User: The target is the hexapeptide-repeat containing-acetyltransferase from Actinomycetes.

Target sequence: MSTLVFTQVWCPNRLRCAMLRWFGARIGENVLIRHRVTVQWPWKLTIGDNSWIGVGSELYNLDQIVIGSDVCISQHVFLCTGSHDRRSPTFEFDNGPITIEDGAWVCARSTVLRGVRIGANSVVGAMSLIQRDVPADSLVQASQPTVSRM

Starting minibinder: SNNGVRPVEVVDARASEDLRVFVVIFRARDEDGREVFVVFIAVSSKPDEEGNYEGVEFDPARVFDTLDDALAYAEARAAELQAALN

The predicted pose of the binder on its target:
């Protein structure tokens, strides 16, 4: 899939969504996908009604990415379904689907790794790395940095 | 829906200077597996100060056997639609 058309700032949202649907994505009504959003394989993408995908987010979907309804994916979020783990004894692809359930909010610059389910109405705070499922109705926040004298 | 046309890749995409006419041409396969080119044209209001578009409408898609024919149609049709906006 050529990402240049989908990422253009000038591309109207309705055209961007229509093109993704042409290439097999299942996109609901009132979905807003901002510019510089990339999708690896549109036919492995589902987005429910009234969801928002923020500027510069990357939907790296070597496996399914299923985004529910009323979801907000903020700016520069990385949803990564795939890995070629060099530390694996077999060096096989280690893909897994990502599911973001209805009403969830994944805040700016967060990363969600393969196989993770973000439960309904949960909030993932900015700059979080999510390696395990998040239960519904939960708040996840990244650890604050510590400052120590050397 | 694809109506028996399976898209393969986008081969041309353009926006008018006033950001009101948008052309996309993609290569596809028809039901017999033959290569075809689909012209898709959208027309909208001018974007607002925040870059939002209202009233985006799609011209009926057209299918061509060659890229040259698709390009010629797209150029002519886009100009026709642009003139209707002015």
């Amino acid at each position: 899939m050529s990402t240049l058309v989908f990422t253009q700032v000038w591309c109207p949202n309705r055209l961007r969504c229509a093109m993704l649907r042409w290439f097999g994505a299942r996109i609901g009504e009132n979905v807003l996908i901002r510019h510089r959003v990339t999708v690896q394989w549109p036919w492995k993408l589902t987005i429910g009604d009234n969801s928002w995908i923020g500027v510069g987010s990357e939907l790296y979907n070597l496996d399914q990415i299923v985004i529910g309804s009323d979801v907000c994916i903020s700016q520069h979020v990385f949803l990564c379904t795939g890995s070629h783990d060099r530390r694996s004894p077999t060096f096989e692809f280690d893909n897994g689907p990502i599911t973001i359930e209805d009403g969830a909010w994944v805040c700016a610059r967060s990363t969600v790794l393969r196989g993770v389910r973000i439960g309904a109405n949960s909030v993932v705070g900015a700059m979080s790395l999510i390696q395990r499922d998040v239960p519904a109705d939960s708040l996840v926040q990244a650890s604050q940095p510590t400052v120590s004298r050397m | 829906s694809n109506n028996g046309v399976r898209p393969v890749e986008v081969v041309d995409a353009r926006a008018s200077e006033d950001l009101r006419v948008f052309v996309v041409i993609f290569r596809a396969r028809d039901e017999d597996g033959r290569e075809v080119f689909v012209v898709f044209i959208a027309v909208s209001s001018k974007p607002d100060e925040e870059g939002n578009y209202e009233g985006v409408e799609f011209d009926p898609a057209r299918v061509f056997d060659t890229l040259d024919d698709a390009l010629a149609y797209a150029e002519a049709r886009a100009a026709e639609l642009q003139a209707a906006l002015n």

Advisor: All structures and outcomes here are computed predictions, not laboratory measurements.

User: How does the binder mutation V56->I fare?

Advisor: It is predicted to be deleterious. V56, on strand 4, rests against target R14 and forms a backbone hydrogen bond with it. Isoleucine leaves the binder without a reliable placement, so there may be little room for its extra carbon.

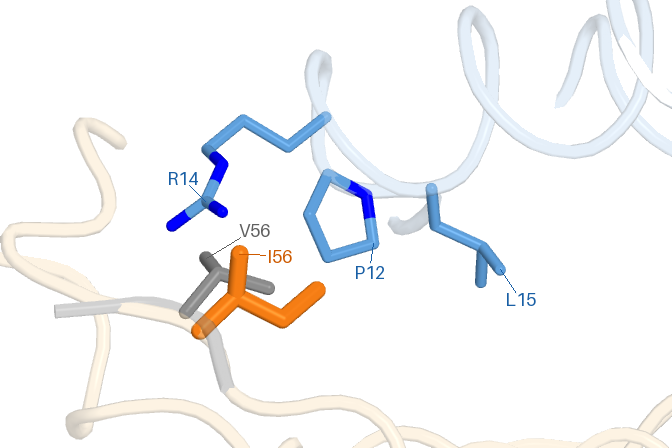
V56->I beside target P12, R14 and L15, with the old side chain gray, the new one orange and target residues blue. The close-ups each come from a single predicted structure, whose polar contacts are dashed; some don't hold up in repeat predictions, and the text doesn't count them.

User: What about F58->D on the same strand?

Advisor: This candidate scores far below the start. F58 covers target R14, L15 and A18, whereas aspartate yields no dependable complex. Burying a charge on this largely nonpolar patch is probably costly, even beside an arginine.

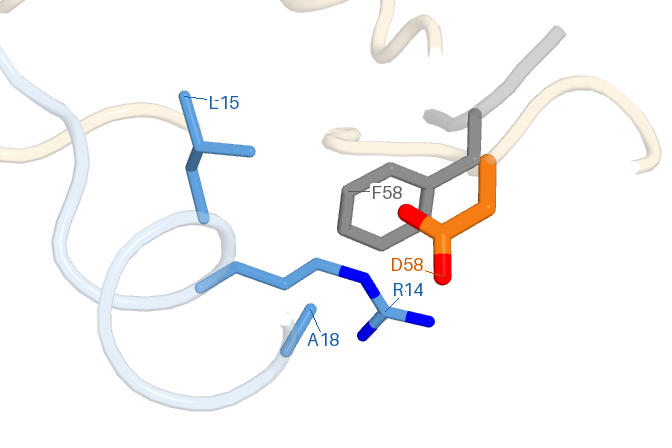
F58->D with target R14, L15 and A18.

User: And V56->E?

Advisor: It is a poorer predicted binder. Glutamate could in principle pair with target R14, which valine touches, but the binding geometry becomes uncertain. Both replacements suggest that this site prefers a compact side chain.

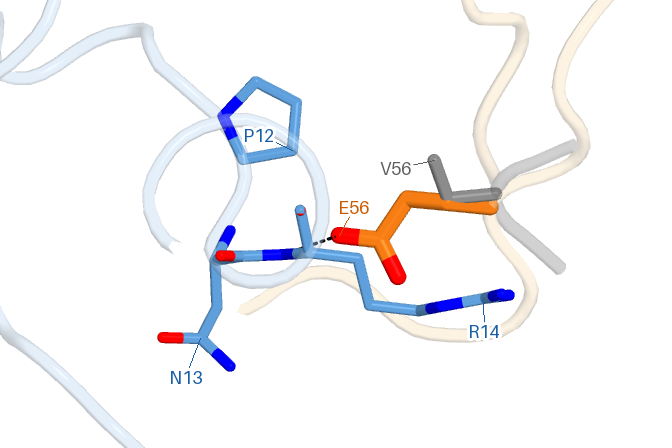
V56->E near target P12, N13 and R14.

User: What does the loop mutation D48->Y do?

Advisor: The modelled interaction gets much stronger, and this becomes the working design. Aspartate has no consistent partner, while tyrosine lies against target W10 and P12 and hydrogen bonds to the N13 backbone, plausibly anchoring the loop. The binder also shifts: its V5, R6 and P7 reach target W22, W43 and P42 respectively, while its F22, V24 and F40 leave target L15.

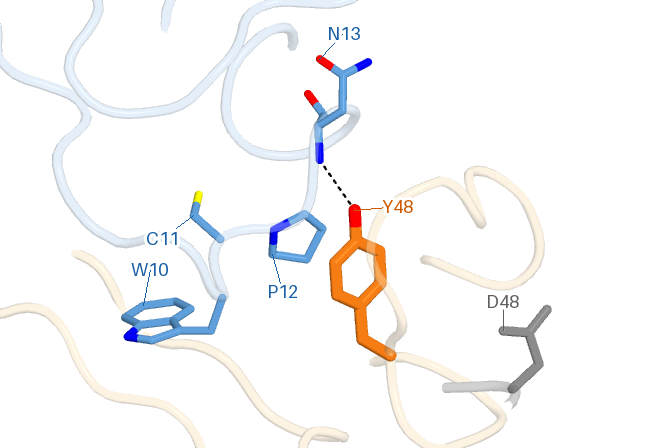
D48->Y with target W10, C11, P12 and N13, the old binder overlaid on the new pose.

User: What happens with Y48->T?

Advisor: It is computed to be unfavorable, so Y48 stays. Threonine loses the contacts with target W10, P12 and N13, probably for lack of reach. The binder moves, and its R6 and P7 leave target W43 and P42.

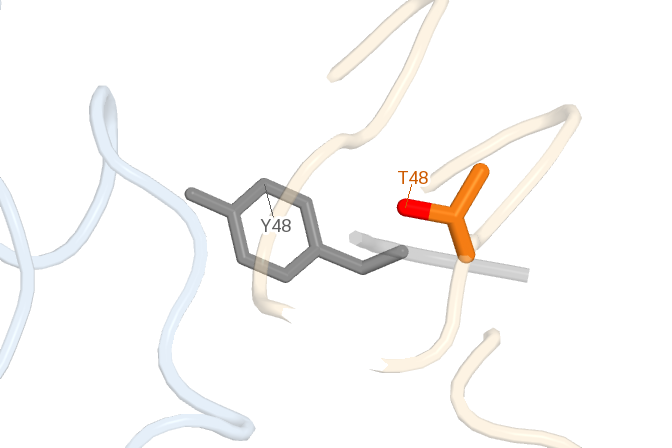
Y48->T, the old binder overlaid on the new pose, with no target residue close enough to draw.

User: How about V38->M on strand 3?

Advisor: The candidate scores far below the working design. Valine nestles against target W22 and F23, but methionine finds no lasting contact and the binder is displaced. The longer chain may not fit beside those rings.

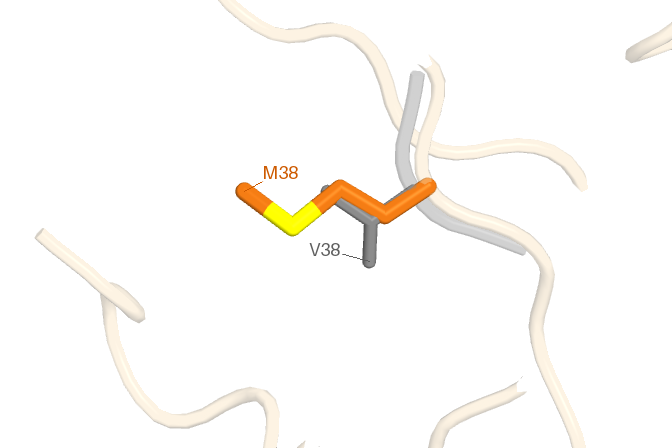
V38->M, the old binder overlaid on the new pose, with no target residue in drawing range.

User: And F22->L on strand 2?

Advisor: The modelled interaction gets weaker. Leucine still touches target W10 and P12, though binder Y53 loses target N13 and L32. A flat aromatic face probably suits the tryptophan and proline rings better than a branched chain does.

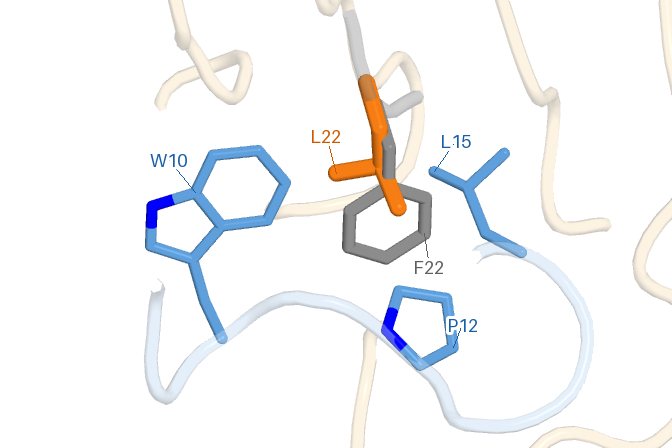
F22->L with target W10, P12 and L15.

User: What about F26->K, also on strand 2?

Advisor: This is a far poorer predicted binder. F26 sits among target L4, M19 and F23, and with lysine no trustworthy arrangement emerges. Those hydrophobic side chains likely offer nothing to compensate a buried charge.

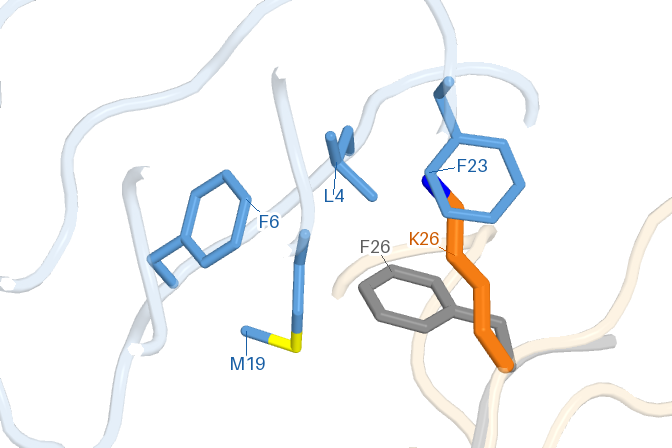
F26->K overlaid on the earlier design's pose, with target L4, F6, M19 and F23.

User: How does N86->Q at the C-terminus compare?

Advisor: It is predicted to be neutral and is not kept. Neither amide engages the target consistently. Binder N2 loses contact with target W22 at no evident cost.

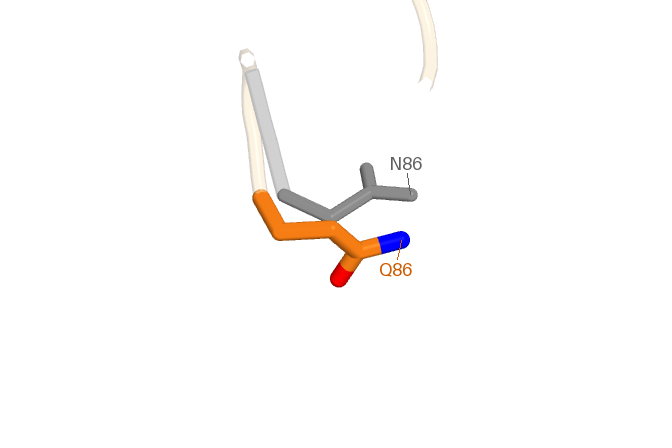
N86->Q, with no target residue near enough to show.

User: What does the loop mutation Y53->D do?

Advisor: It is predicted to be beneficial and joins Y48 in the working design. Tyrosine leans on target N13, R14 and L32. Aspartate gives up L32 but hydrogen bonds to the backbone of N13 and R14 and to the N13 side chain. A short carboxylate seems well suited to the exposed donors at the start of this helix. Binder V10 also gains contact with target V5.

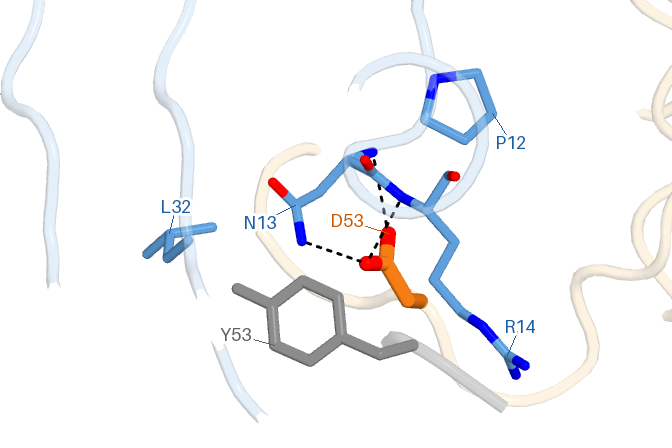
Y53->D with target P12, N13, R14 and L32.

User: And Y48->N on that background?

Advisor: The modelled interaction gets much weaker. Tyrosine spans target W10, C11 and P12 and bonds to the N13 backbone, whereas asparagine only grazes W10 and P12 as the binder shifts. Like aspartate and threonine, it appears too small to replace the ring.

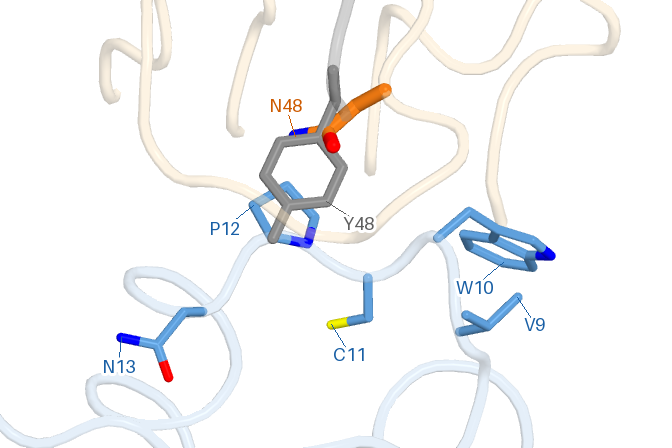
Y48->N with target V9, W10, C11, P12 and N13.

User: What about D53->W?

Advisor: It is computed to be strongly unfavorable. Tryptophan touches target N13, R14 and L32, as tyrosine does, but lacks aspartate's hydrogen bonds. Polar pairing seems to matter more here than covering surface.

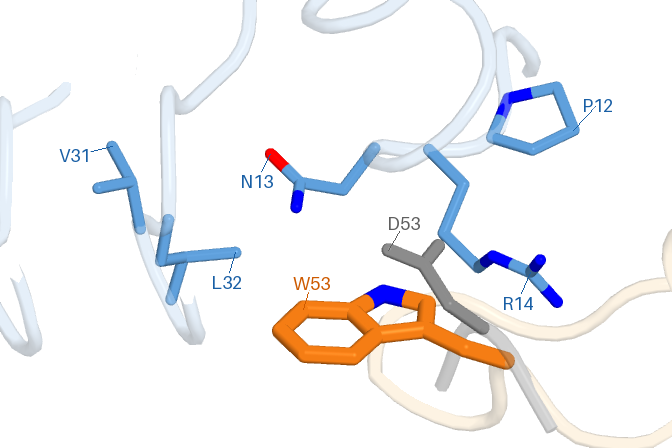
D53->W with target P12, N13, R14, V31 and L32.

User: How does E50->W in the same loop fare?

Advisor: It scores level with the working design, so E50 stays. Glutamate touches target V9, forms a salt bridge with R34 and hydrogen bonds to H35. Tryptophan simply rests on V9 and R34, and binder Y48 loses target C11. The ring's surface may offset the missing polar bonds, or they may contribute little.

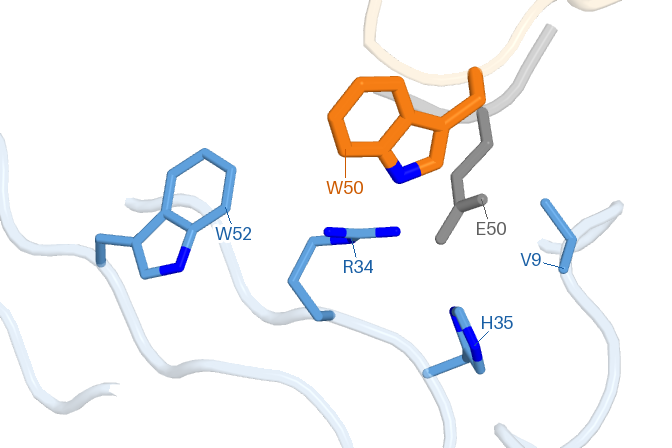
E50->W with target V9, R34, H35 and W52.

User: And F22->Q?

Advisor: This candidate is a poorer predicted binder. Glutamine keeps the contacts with target W10 and P12, while binder V10 loses target V5. As with leucine, touching the same residues is apparently no substitute for an aromatic ring.

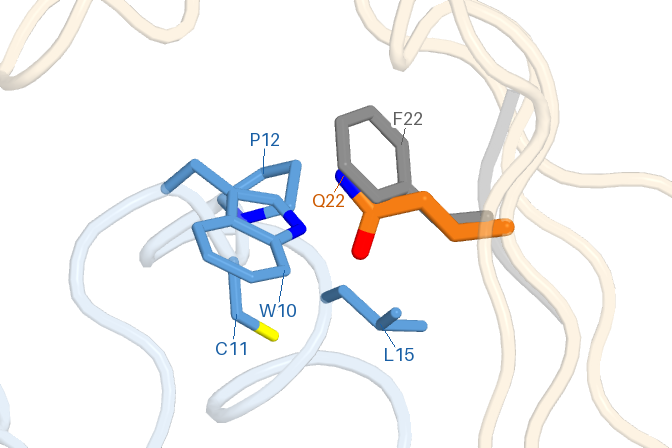
F22->Q with target W10, C11, P12 and L15.

User: What does V10->M on strand 1 do?

Advisor: The modelled interaction is about unchanged, and V10 stays. Valine sits against target V5, while methionine merely brushes target V5 and Q8, suggesting a peripheral contact.

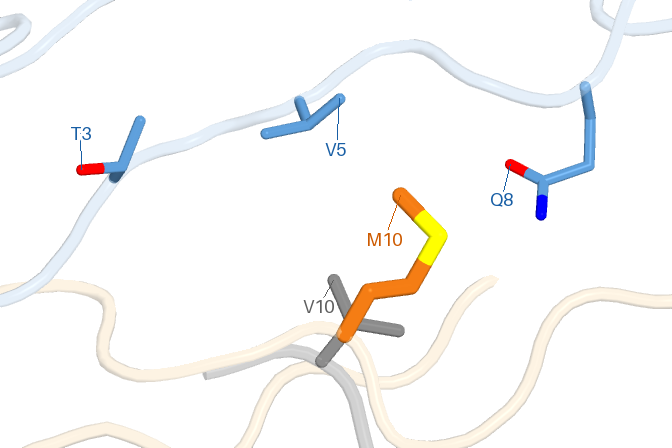
V10->M with target T3, V5 and Q8.

User: What about F58->V?

Advisor: It scores above the working design and is carried forward. Valine meets the same target residues as phenylalanine: R14, L15 and A18. Binder E50 adds contact with target R34 and a hydrogen bond to the H35 backbone, while binder P7, V10 and V38 lose target P42, V5 and F23 respectively. Unlike aspartate, valine keeps the patch nonpolar, and its smaller size relative to phenylalanine may let the binder settle better.

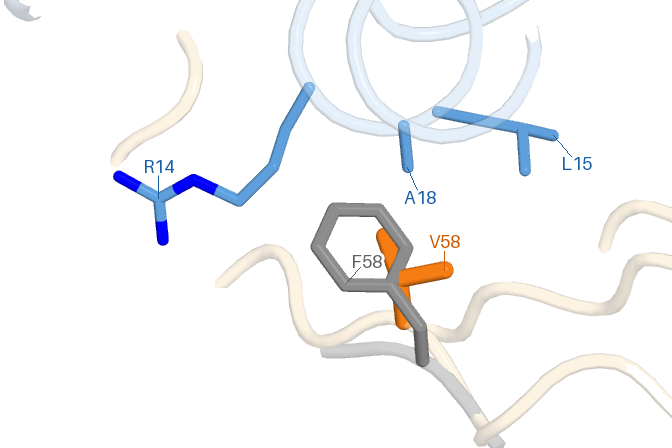
F58->V with target R14, L15 and A18.

User: How about R6->W on strand 1?

Advisor: It is computed to be neutral, so R6 remains. Either side chain lies against target W43, perhaps because both offer a flat face. Binder P7 loses target L4.

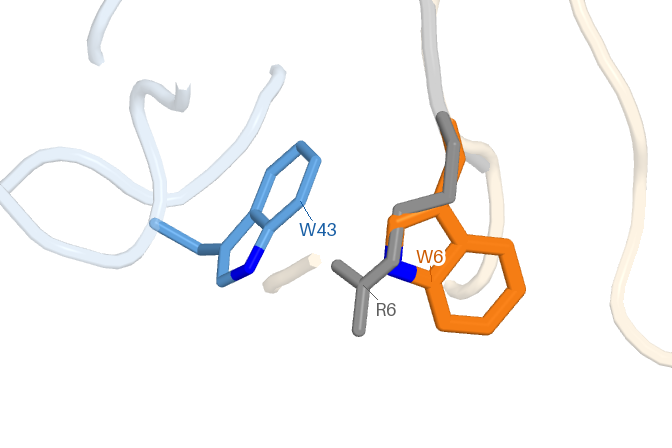
R6->W beside target W43.

User: And the loop mutation L19->P?

Advisor: The candidate scores about the same and is not adopted. Leucine only skims target W10, so proline gives up little by making no regular contact. Binder Y48 also loses target C11.

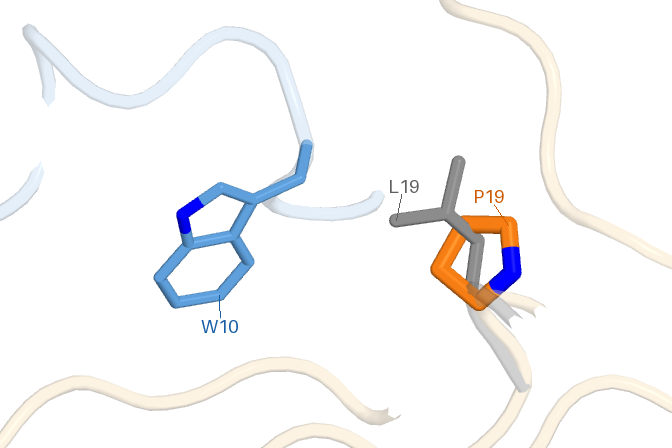
L19->P near target W10.

User: What happens with E50->N?

Advisor: It is predicted to be neutral, leaving E50 in place. Asparagine keeps target V9 but loses every interaction with R34 and H35. Together with the tryptophan result, this suggests that those polar bonds add little, possibly because water competes for them.

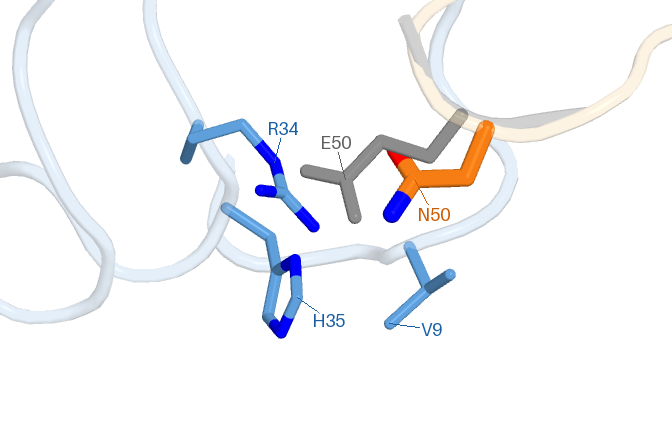
E50->N with target V9, R34 and H35.

User: Which design ranks highest overall?

Advisor: The one carrying D48->Y, Y53->D and F58->V. It is a far better predicted binder than the start, with a confidently modelled interface.

Final sequence: SNNGVRPVEVVDARASEDLRVFVVIFRARDEDGREVFVVFIAVSSKPYEEGNDEGVEVDPARVFDTLDDALAYAEARAAELQAALN

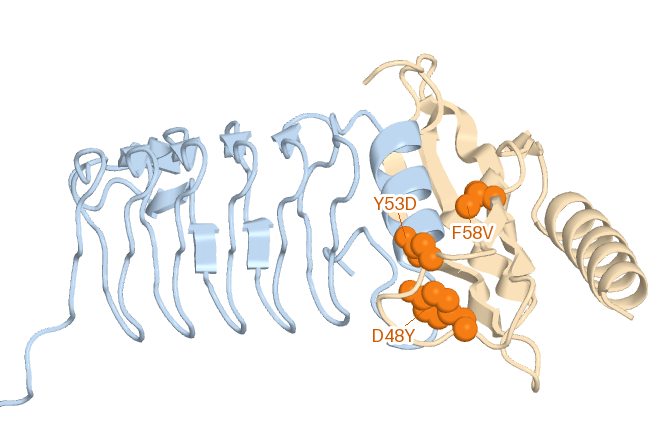
The final complex, target pale blue and binder pale orange, with the side chains that differ from the start as orange spheres.

User: What does this target want from a binder?

Advisor: The predictions favor aromatic rings at binder positions 22 and 48 against target W10 and P12, with Y48 also bonding to the target N13 backbone. At binder position 53, they favor a short hydrogen bond acceptor, aspartate, over a bulky ring facing target N13 and R14.

Along the strands, they favor nonpolar side chains of fitting size: binder F26 against target L4, M19 and F23, and valines at 38, 56 and 58 against target W22, R14 and the L15/A18 patch respectively.

They disfavor lysine at 26, aspartate at 58, larger side chains at 38 or 56, and removing the ring at 22 or 48. Binder positions 6, 10, 19, 50 and 86 tolerate the mutations tried, even where a modelled salt bridge disappears.